# Side-chain replacements in a minibinder against N-acylglucosamine 2-epimerase

The starting design is a helical minibinder of 89 residues, modelled against a largely helical surface of N-acylglucosamine 2-epimerase from Varibaculum.

The target sequence, which may be a single domain of the enzyme, is: MMETIFENAADFAERYIRYNWDRNLRDDTSRQWCPKWWCHPEAYTRITFLWAWYEFAFTSDSYSEMAQWLQFFDYEMDALTQPGGCFRHCVGGHSDAVAYQAEEFPLTPAIDALAFQSEENKQQ

The starting binder sequence is: GRRRRERENREARRVLDVIARKLDAIERSDDLDERRRLLAEVLAIRDRNAGLFARLMERAMRGDLEAQDIIAEYPLHMLHARQVEEELQ

Co-folded model of the target and the binder:
């Protein structure tokens, strides 16, 4: 029963972003946009937030909220499309290489925390 | 710091779930007095938690992905509440 201008984040991307973020993606190889953007968790989160805030700001009486939204729209789209961003492997189309971040993320298993917790349980 | 953000995240999720459930109840109700009462409760929850939502919105606006994920529902809930308020006036 809630009414929105765009049905969801995907409709927003197709009908708003497509026409209101005009960049030379064809010739500027330093930027990447993935046609299957929703397959990238970071992009899904950022674009869903942008859509939800657009819906609220567009129907408000406050020009300051619209102006603020536009600044964050530019910021979020730059963050998504920049060199090394989440679309970095999607040259000429979607790539499933998103898993590379998980393999490259430096994380040591917290074995000492598990061992410490076991000792606390024994001493109960 | 990180522990403060974790507490804010947990509380915001709890509050947004309560708001969402009350908005759902408004949509299912045919009783005008019940709809007015539930709307007043949603607005009271918003007012009591204004500081929490402002902090999460500030974090989201600075690119904090977890904050963006948590608070994406908030502007939609507030739009929904506004539309109900307009219908009831």
């Amino acid at each position: 029963m809630m009414e929105t201008i765009f049905e969801n984040a995907a409709d927003f991307a197709e009908r708003y972003i497509r026409y209101n973020w005009d960049r030379n993606l064809r010739d500027d190889t330093s930027r990447q946009w993935c046609p299957k953007w929703w397959c990238h968790p970071e992009a899904y989160t950022r674009i869903t937030f942008l859509w939800a805030w657009y819906e609220f700001a567009f129907t408000s009486d406050s020009y300051s909220e619209m102006a603020q939204w536009l600044q964050f729209f530019d910021y979020e789209m730059d963050a998504l499309t920049q060199p090394g961003g989440c679309f970095r492997h999607c040259v000429g189309g979607h790539s499933d290489a998103v898993a590379y971040q998980a393999e490259e993320f430096p994380l040591t298993p917290a074995i000492d925390a598990l061992a410490f917790q076991s000792e606390e349980n024994k001493q109960q | 710091g990180r522990r403060r953000r974790e507490r804010e995240n947990r509380e915001a999720r709890r509050v947004l779930d309560v708001i969402a459930r009350k908005l759902d109840a408004i949509e299912r109700s045919d009783d005008l007095d019940e709809r007015r009462r539930l709307l007043a409760e949603v607005l009271a929850i918003r007012d009591r938690n204004a500081g929490l939502f402002a902090r999460l919105m500030e974090r989201a606006m600075r690119g904090d992905l977890e904050a963006q994920d948590i608070i994406a529902e908030y502007p939609l809930h507030m739009l929904h509440a506004r539309q109900v308020e307009e219908e009831l006036q």

The binder's third helix supplies most of the interface, running from Leu65, beside target Glu42 and Arg46, to Gln83, beside target Met2 and Glu3. On the way it crosses an aromatic patch formed by target Phe49, Trp53 and Phe56. The second helix adds Met57, Ala60 and Met61. All structures and binding outcomes described here come from prediction rather than measurement. Each round makes one or more replacements in the parent, the best design so far, and is judged against it.

## Leu65Met and Arg82Gly

In simulations of the complex, the Leu65Met and Arg82Gly variant is predicted to bind far less favorably than the parent, which is retained. No reliable placement emerges for the variant, so its contacts are unknown. In the parent, these residues hold opposite ends of the third helix's binding face, with Arg82 lying against target Phe56 and Ser60 and hydrogen bonding to Thr59. Glycine removes that side chain and may loosen the helix, although either replacement could be responsible.

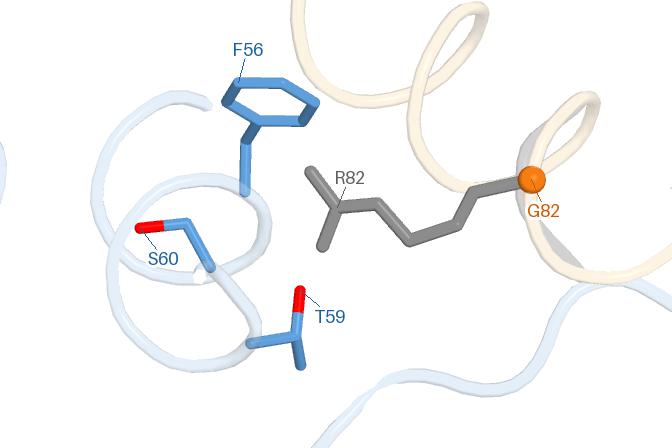
Arg82Gly, overlaid on the parent's pose near target Phe56, Thr59 and Ser60, with the old side chain gray, the new one orange and target residues blue. Each close-up shows one of several predicted models, with close polar atoms joined by dashes; the text follows the consensus of the predictions, so the two can differ.

## Ile71Met

The Ile71Met variant's engagement with the target is predicted to intensify greatly, and it becomes the parent. This third-helix position keeps its contact with target Phe49 and gains a backbone hydrogen bond to target Trp53, which binder Tyr74 now also meets. Flexible, unbranched methionine may let the helix settle against the aromatic patch better than isoleucine does.

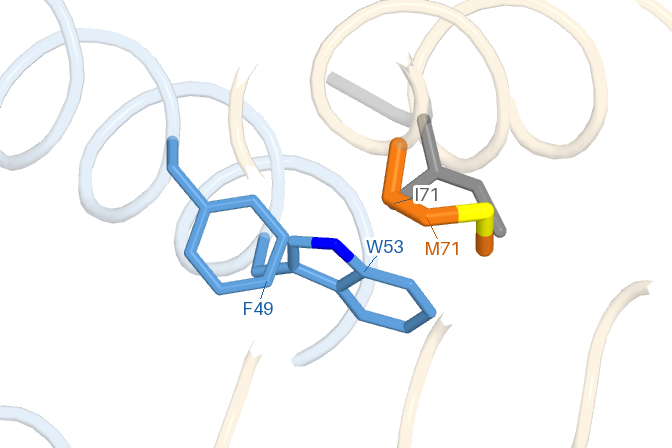
Ile71Met beside target Phe49 and Trp53.

## Arg62Ala and Pro75Leu

Arg62Ala with Pro75Leu yields a binder expected to grip the target far more firmly, and both replacements are carried forward. Position 62, in the second helix, only grazes target Tyr75 before and after. Leu75 keeps proline's contacts with target Ala52, Trp53 and Phe56 and adds Phe49. Binder Met61, Gln68 and Leu79 newly reach target Trp53, Arg46 and Met2, respectively, while binder Tyr74 leaves Trp53. Leucine plausibly fills the patch better and regularizes the third helix by restoring the backbone NH that proline lacks, but its contribution is not isolated.

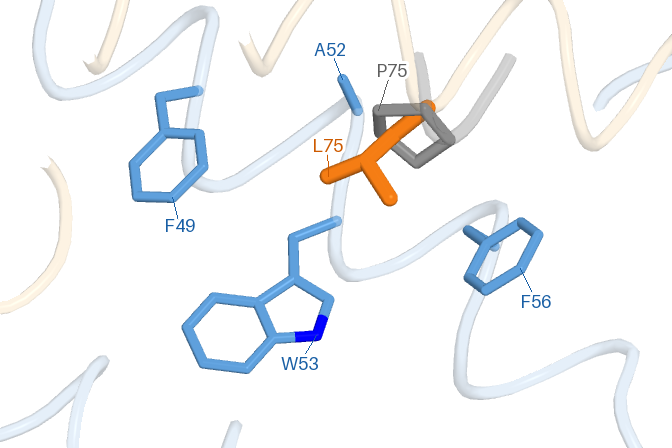
Pro75Leu among target Phe49, Ala52, Trp53 and Phe56.

## Arg3Lys

Variant Arg3Lys shows essentially no change in predicted affinity, and the parent stands. This first-helix position stays positively charged, and neither side chain makes a lasting contact with the target.

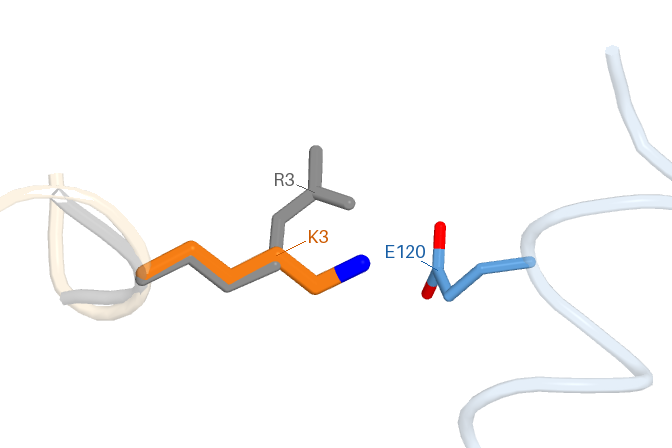
Arg3Lys, shown with target Glu120.

## Leu76Trp and His80Tyr

In the modelled complex, the Leu76Trp and His80Tyr variant binds about as favorably as the parent and is set aside. On the third helix, Trp76 retains target Met2, Trp51 and Ala52 and adds Glu55, while Tyr80 meets Met2 as histidine does. Hydrogen bonds appear from binder Asp69 to target Thr45 and from the binder's Ala62 backbone to target Tyr75, but binder Ala72 loses target Thr48. The larger rings bring no evident net benefit.

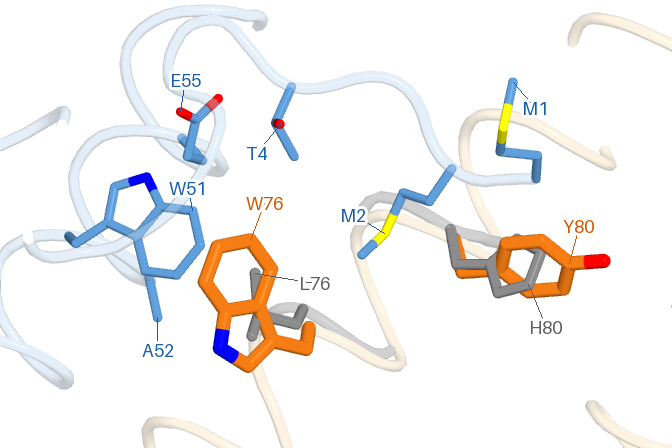
Leu76Trp and His80Tyr near target Met2, Trp51, Ala52 and Glu55.

## Arg10His and Ala62Met

With Arg10His and Ala62Met, predicted engagement remains roughly steady, and neither is kept. Position 10, in the first helix, has no persistent target partner in either form, and Met62 merely brushes target Tyr75, as alanine does.

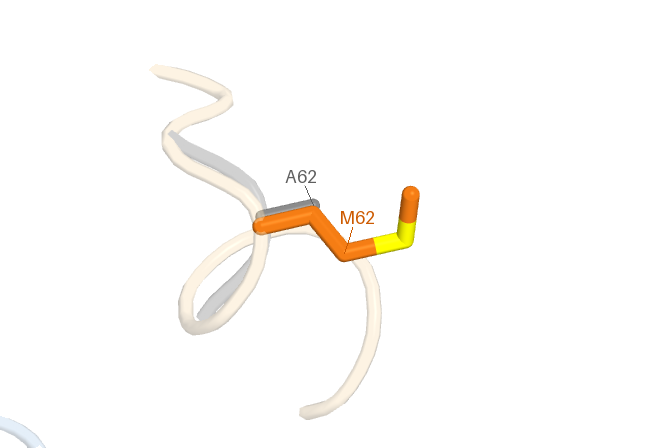
Ala62Met, with no target residue close enough to draw.

## His80Glu

His80Glu yields a binder computed to hold the target about as firmly, leaving the parent in place. Glutamate preserves the contact with target Met2, suggesting that a ring is unnecessary here. Binder Glu27 loses its hydrogen bond to the backbone of target Met1 at no apparent cost.

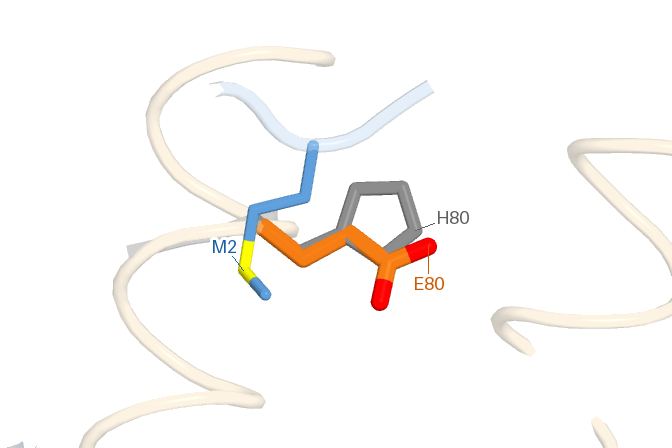
His80Glu beside target Met2.

## Leu79Asn

Leu79Asn brings no appreciable change in computed affinity and is not adopted. Leucine, on the third helix, rests against target Met2 and Glu55. Asparagine meets target Met2 and Phe56 and hydrogen bonds to Thr59 and the Glu55 backbone. These polar bonds may compensate for the reduced hydrophobic surface.

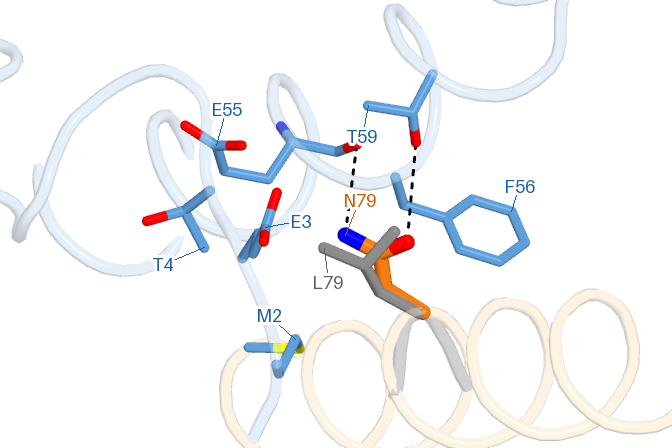
Leu79Asn near target Met2, Glu55, Phe56 and Thr59.

## Ala62Leu

In simulations, the Ala62Leu variant is predicted to bind about as favorably as the parent, so alanine stays. Like arginine, alanine and methionine, leucine scarcely reaches target Tyr75, consistent with a position at the margin of the interface.

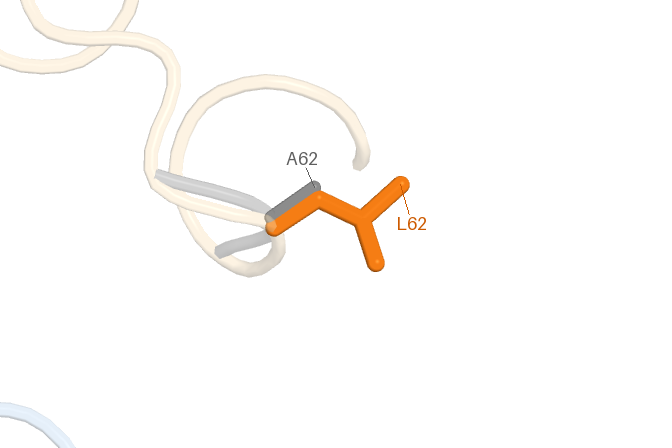
Ala62Leu, with no target residue near enough to be shown.

## Glu27Arg

The Glu27Arg variant's engagement is expected to remain about steady, and the parent continues. Reversing this first-helix charge removes the hydrogen bond to the backbone of target Met1 and supplies no stable substitute. As with His80Glu, that bond appears dispensable.

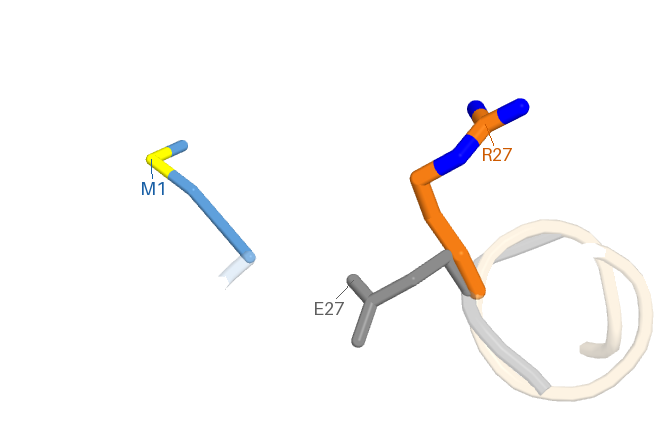
Glu27Arg, shown with target Met1.

## Gln68Arg and Asp69Gln

Gln68Arg with Asp69Gln yields a binder predicted to grip less firmly, and both are discarded. Binder Gln68, early in the third helix, lies against target Arg46 and Phe49 and hydrogen bonds to Glu76. Arginine meets target Thr45 and Phe49 and forms a salt bridge with Glu76, but brings its positive charge close to Arg46. Position 69 loses its faint contact with target Thr45. Binder Leu65 also releases target Glu42 and Arg46, and binder Ala72 releases target Thr48. Repulsion and disturbed packing may outweigh the salt bridge, though the replacements' effects cannot be separated.

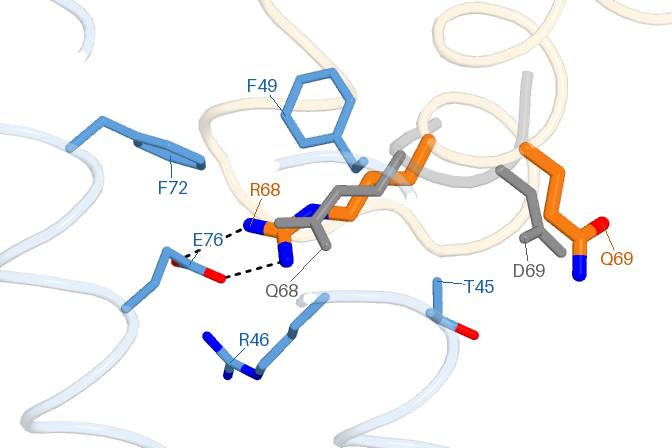
Gln68Arg and Asp69Gln near target Thr45, Arg46, Phe49 and Glu76.

## Met61Arg

Variant Met61Arg has about the same modelled affinity as the parent and is not retained. From the second helix, arginine still lies against target Trp53 and exchanges packing with target Gln68 for a hydrogen bond, while binder Gln83 loses its packing against target Glu3. The position appears able to accommodate a charge.

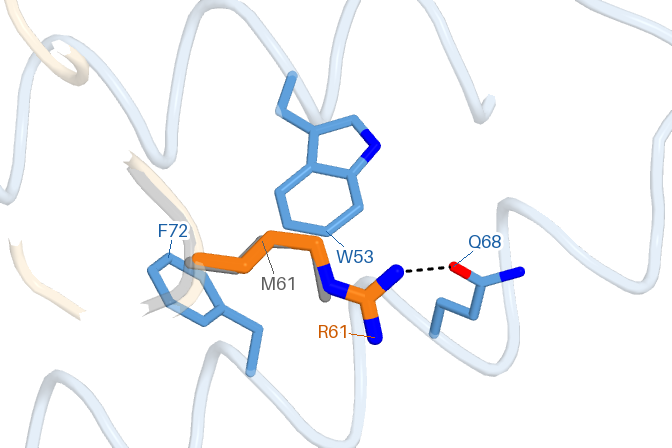
Met61Arg beside target Trp53, Gln68 and Phe72.

## Leu65Met and Leu79Phe

In the simulated complex, the Leu65Met and Leu79Phe variant is predicted to bind less favorably, so the parent remains. Met65 keeps target Glu42 and Thr45 but loses Arg46. Phe79 extends beyond target Met2 and Glu55 to Glu3, Thr4, Phe56 and Thr59, and binder Asp69 gains a hydrogen bond to target Thr45. Leu65Met has now appeared in two unfavorable pairs, which suggests that leucine fits better, but it is not tested alone and crowding by phenylalanine is also possible.

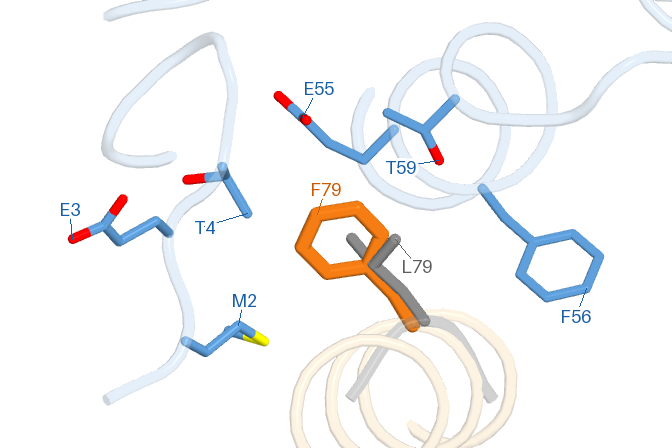
Leu79Phe among target Met2, Glu3, Thr4, Glu55, Phe56 and Thr59.

## Asp69Lys

With Asp69Lys, modelled engagement stays essentially level, and aspartate is kept. Lysine rests against target Thr45, which aspartate only skims. Tolerance of either charge suggests that electrostatics matter little at this third-helix position.

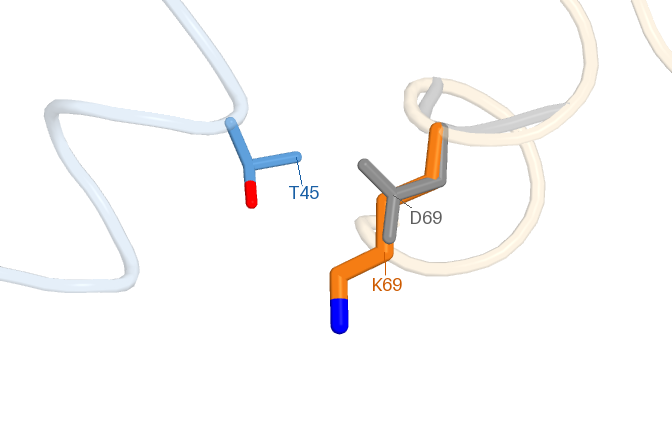
Asp69Lys beside target Thr45.

## Gln68Glu and Asp69Asn

Gln68Glu with Asp69Asn gives a binder expected to hold about as firmly as the parent, and neither is adopted. Glu68 keeps target Phe49 and forms a salt bridge with Arg46, but gives up the hydrogen bond to target Glu76 and now sits near its like charge. Asn69 still only grazes target Thr45. Attraction and repulsion may roughly cancel, and here, unlike in the Arg68 variant, the neighboring packing survives.

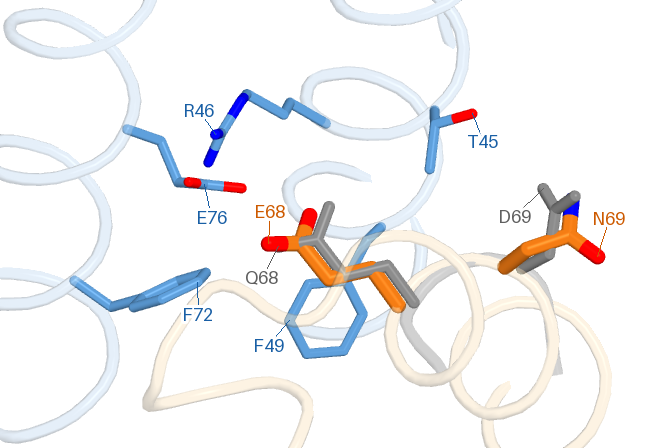
Gln68Glu and Asp69Asn near target Thr45, Arg46, Phe49 and Glu76.

## Met61Ser and Met78Gln

The Met61Ser and Met78Gln variant shows no clear change in predicted affinity, and the parent is unchanged. The short serine gives up methionine's packing against target Trp53 and Gln68, only brushing Trp53, Phe72 and Tyr75. Gln78, on the third helix, maintains contact with target Phe56, while binder Gln83 loses its packing against target Glu3. The contacts do not explain why these losses cost so little.

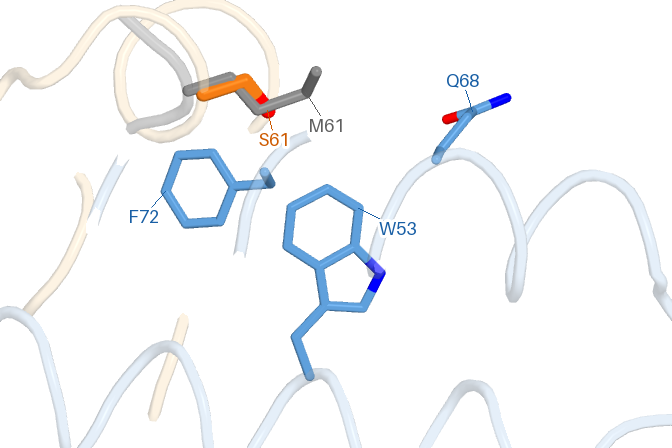
Met61Ser near target Trp53, Gln68 and Phe72.

## The design carrying Arg62Ala, Ile71Met and Pro75Leu

The best design overall emerges from the third round, combines Ile71Met with Arg62Ala and Pro75Leu, and has a confidently modelled interface. It is predicted to bind far more favorably than the starting design.

Its sequence is: GRRRRERENREARRVLDVIARKLDAIERSDDLDERRRLLAEVLAIRDRNAGLFARLMERAMAGDLEAQDIMAEYLLHMLHARQVEEELQ

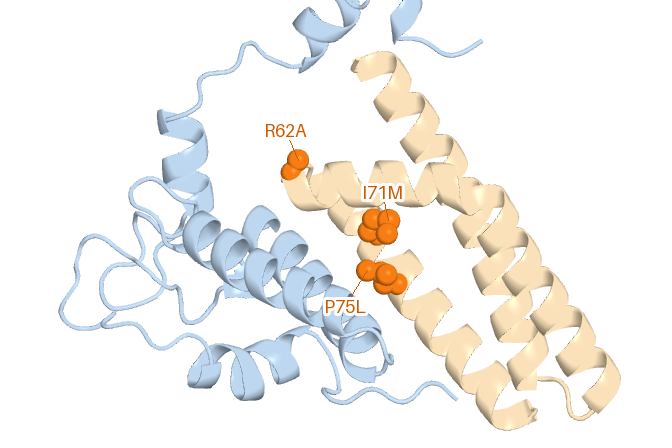
The whole final complex, with the target pale blue, the binder pale orange and the side chains from Arg62Ala, Ile71Met and Pro75Leu as orange spheres.

## What the target asks of a binder

The predictions favor a helix that lays hydrophobic side chains across target Phe49, Ala52, Trp53 and Phe56. Methionine at binder position 71 has the most direct support, and leucine in place of proline at 75 probably serves the same patch. On either side, they favor keeping binder Leu65 against target Glu42, Thr45 and Arg46, and the long, hydrogen-bonding binder Arg82 against target Phe56 and Thr59, although the evidence for both comes from paired replacements. Between target Arg46 and Glu76, binder position 68 accepts glutamine or glutamate.

Binder positions 61, 62, 69, 76, 78 and 80 tolerate other side chains without predicted gain, and position 79 accepts leucine or asparagine. The predictions disfavor Leu65Met paired with either Arg82Gly or Leu79Phe, and Gln68Arg paired with Asp69Gln. Overall, they appear to reward a close fit to the central aromatic patch more than extra contacts around its edge.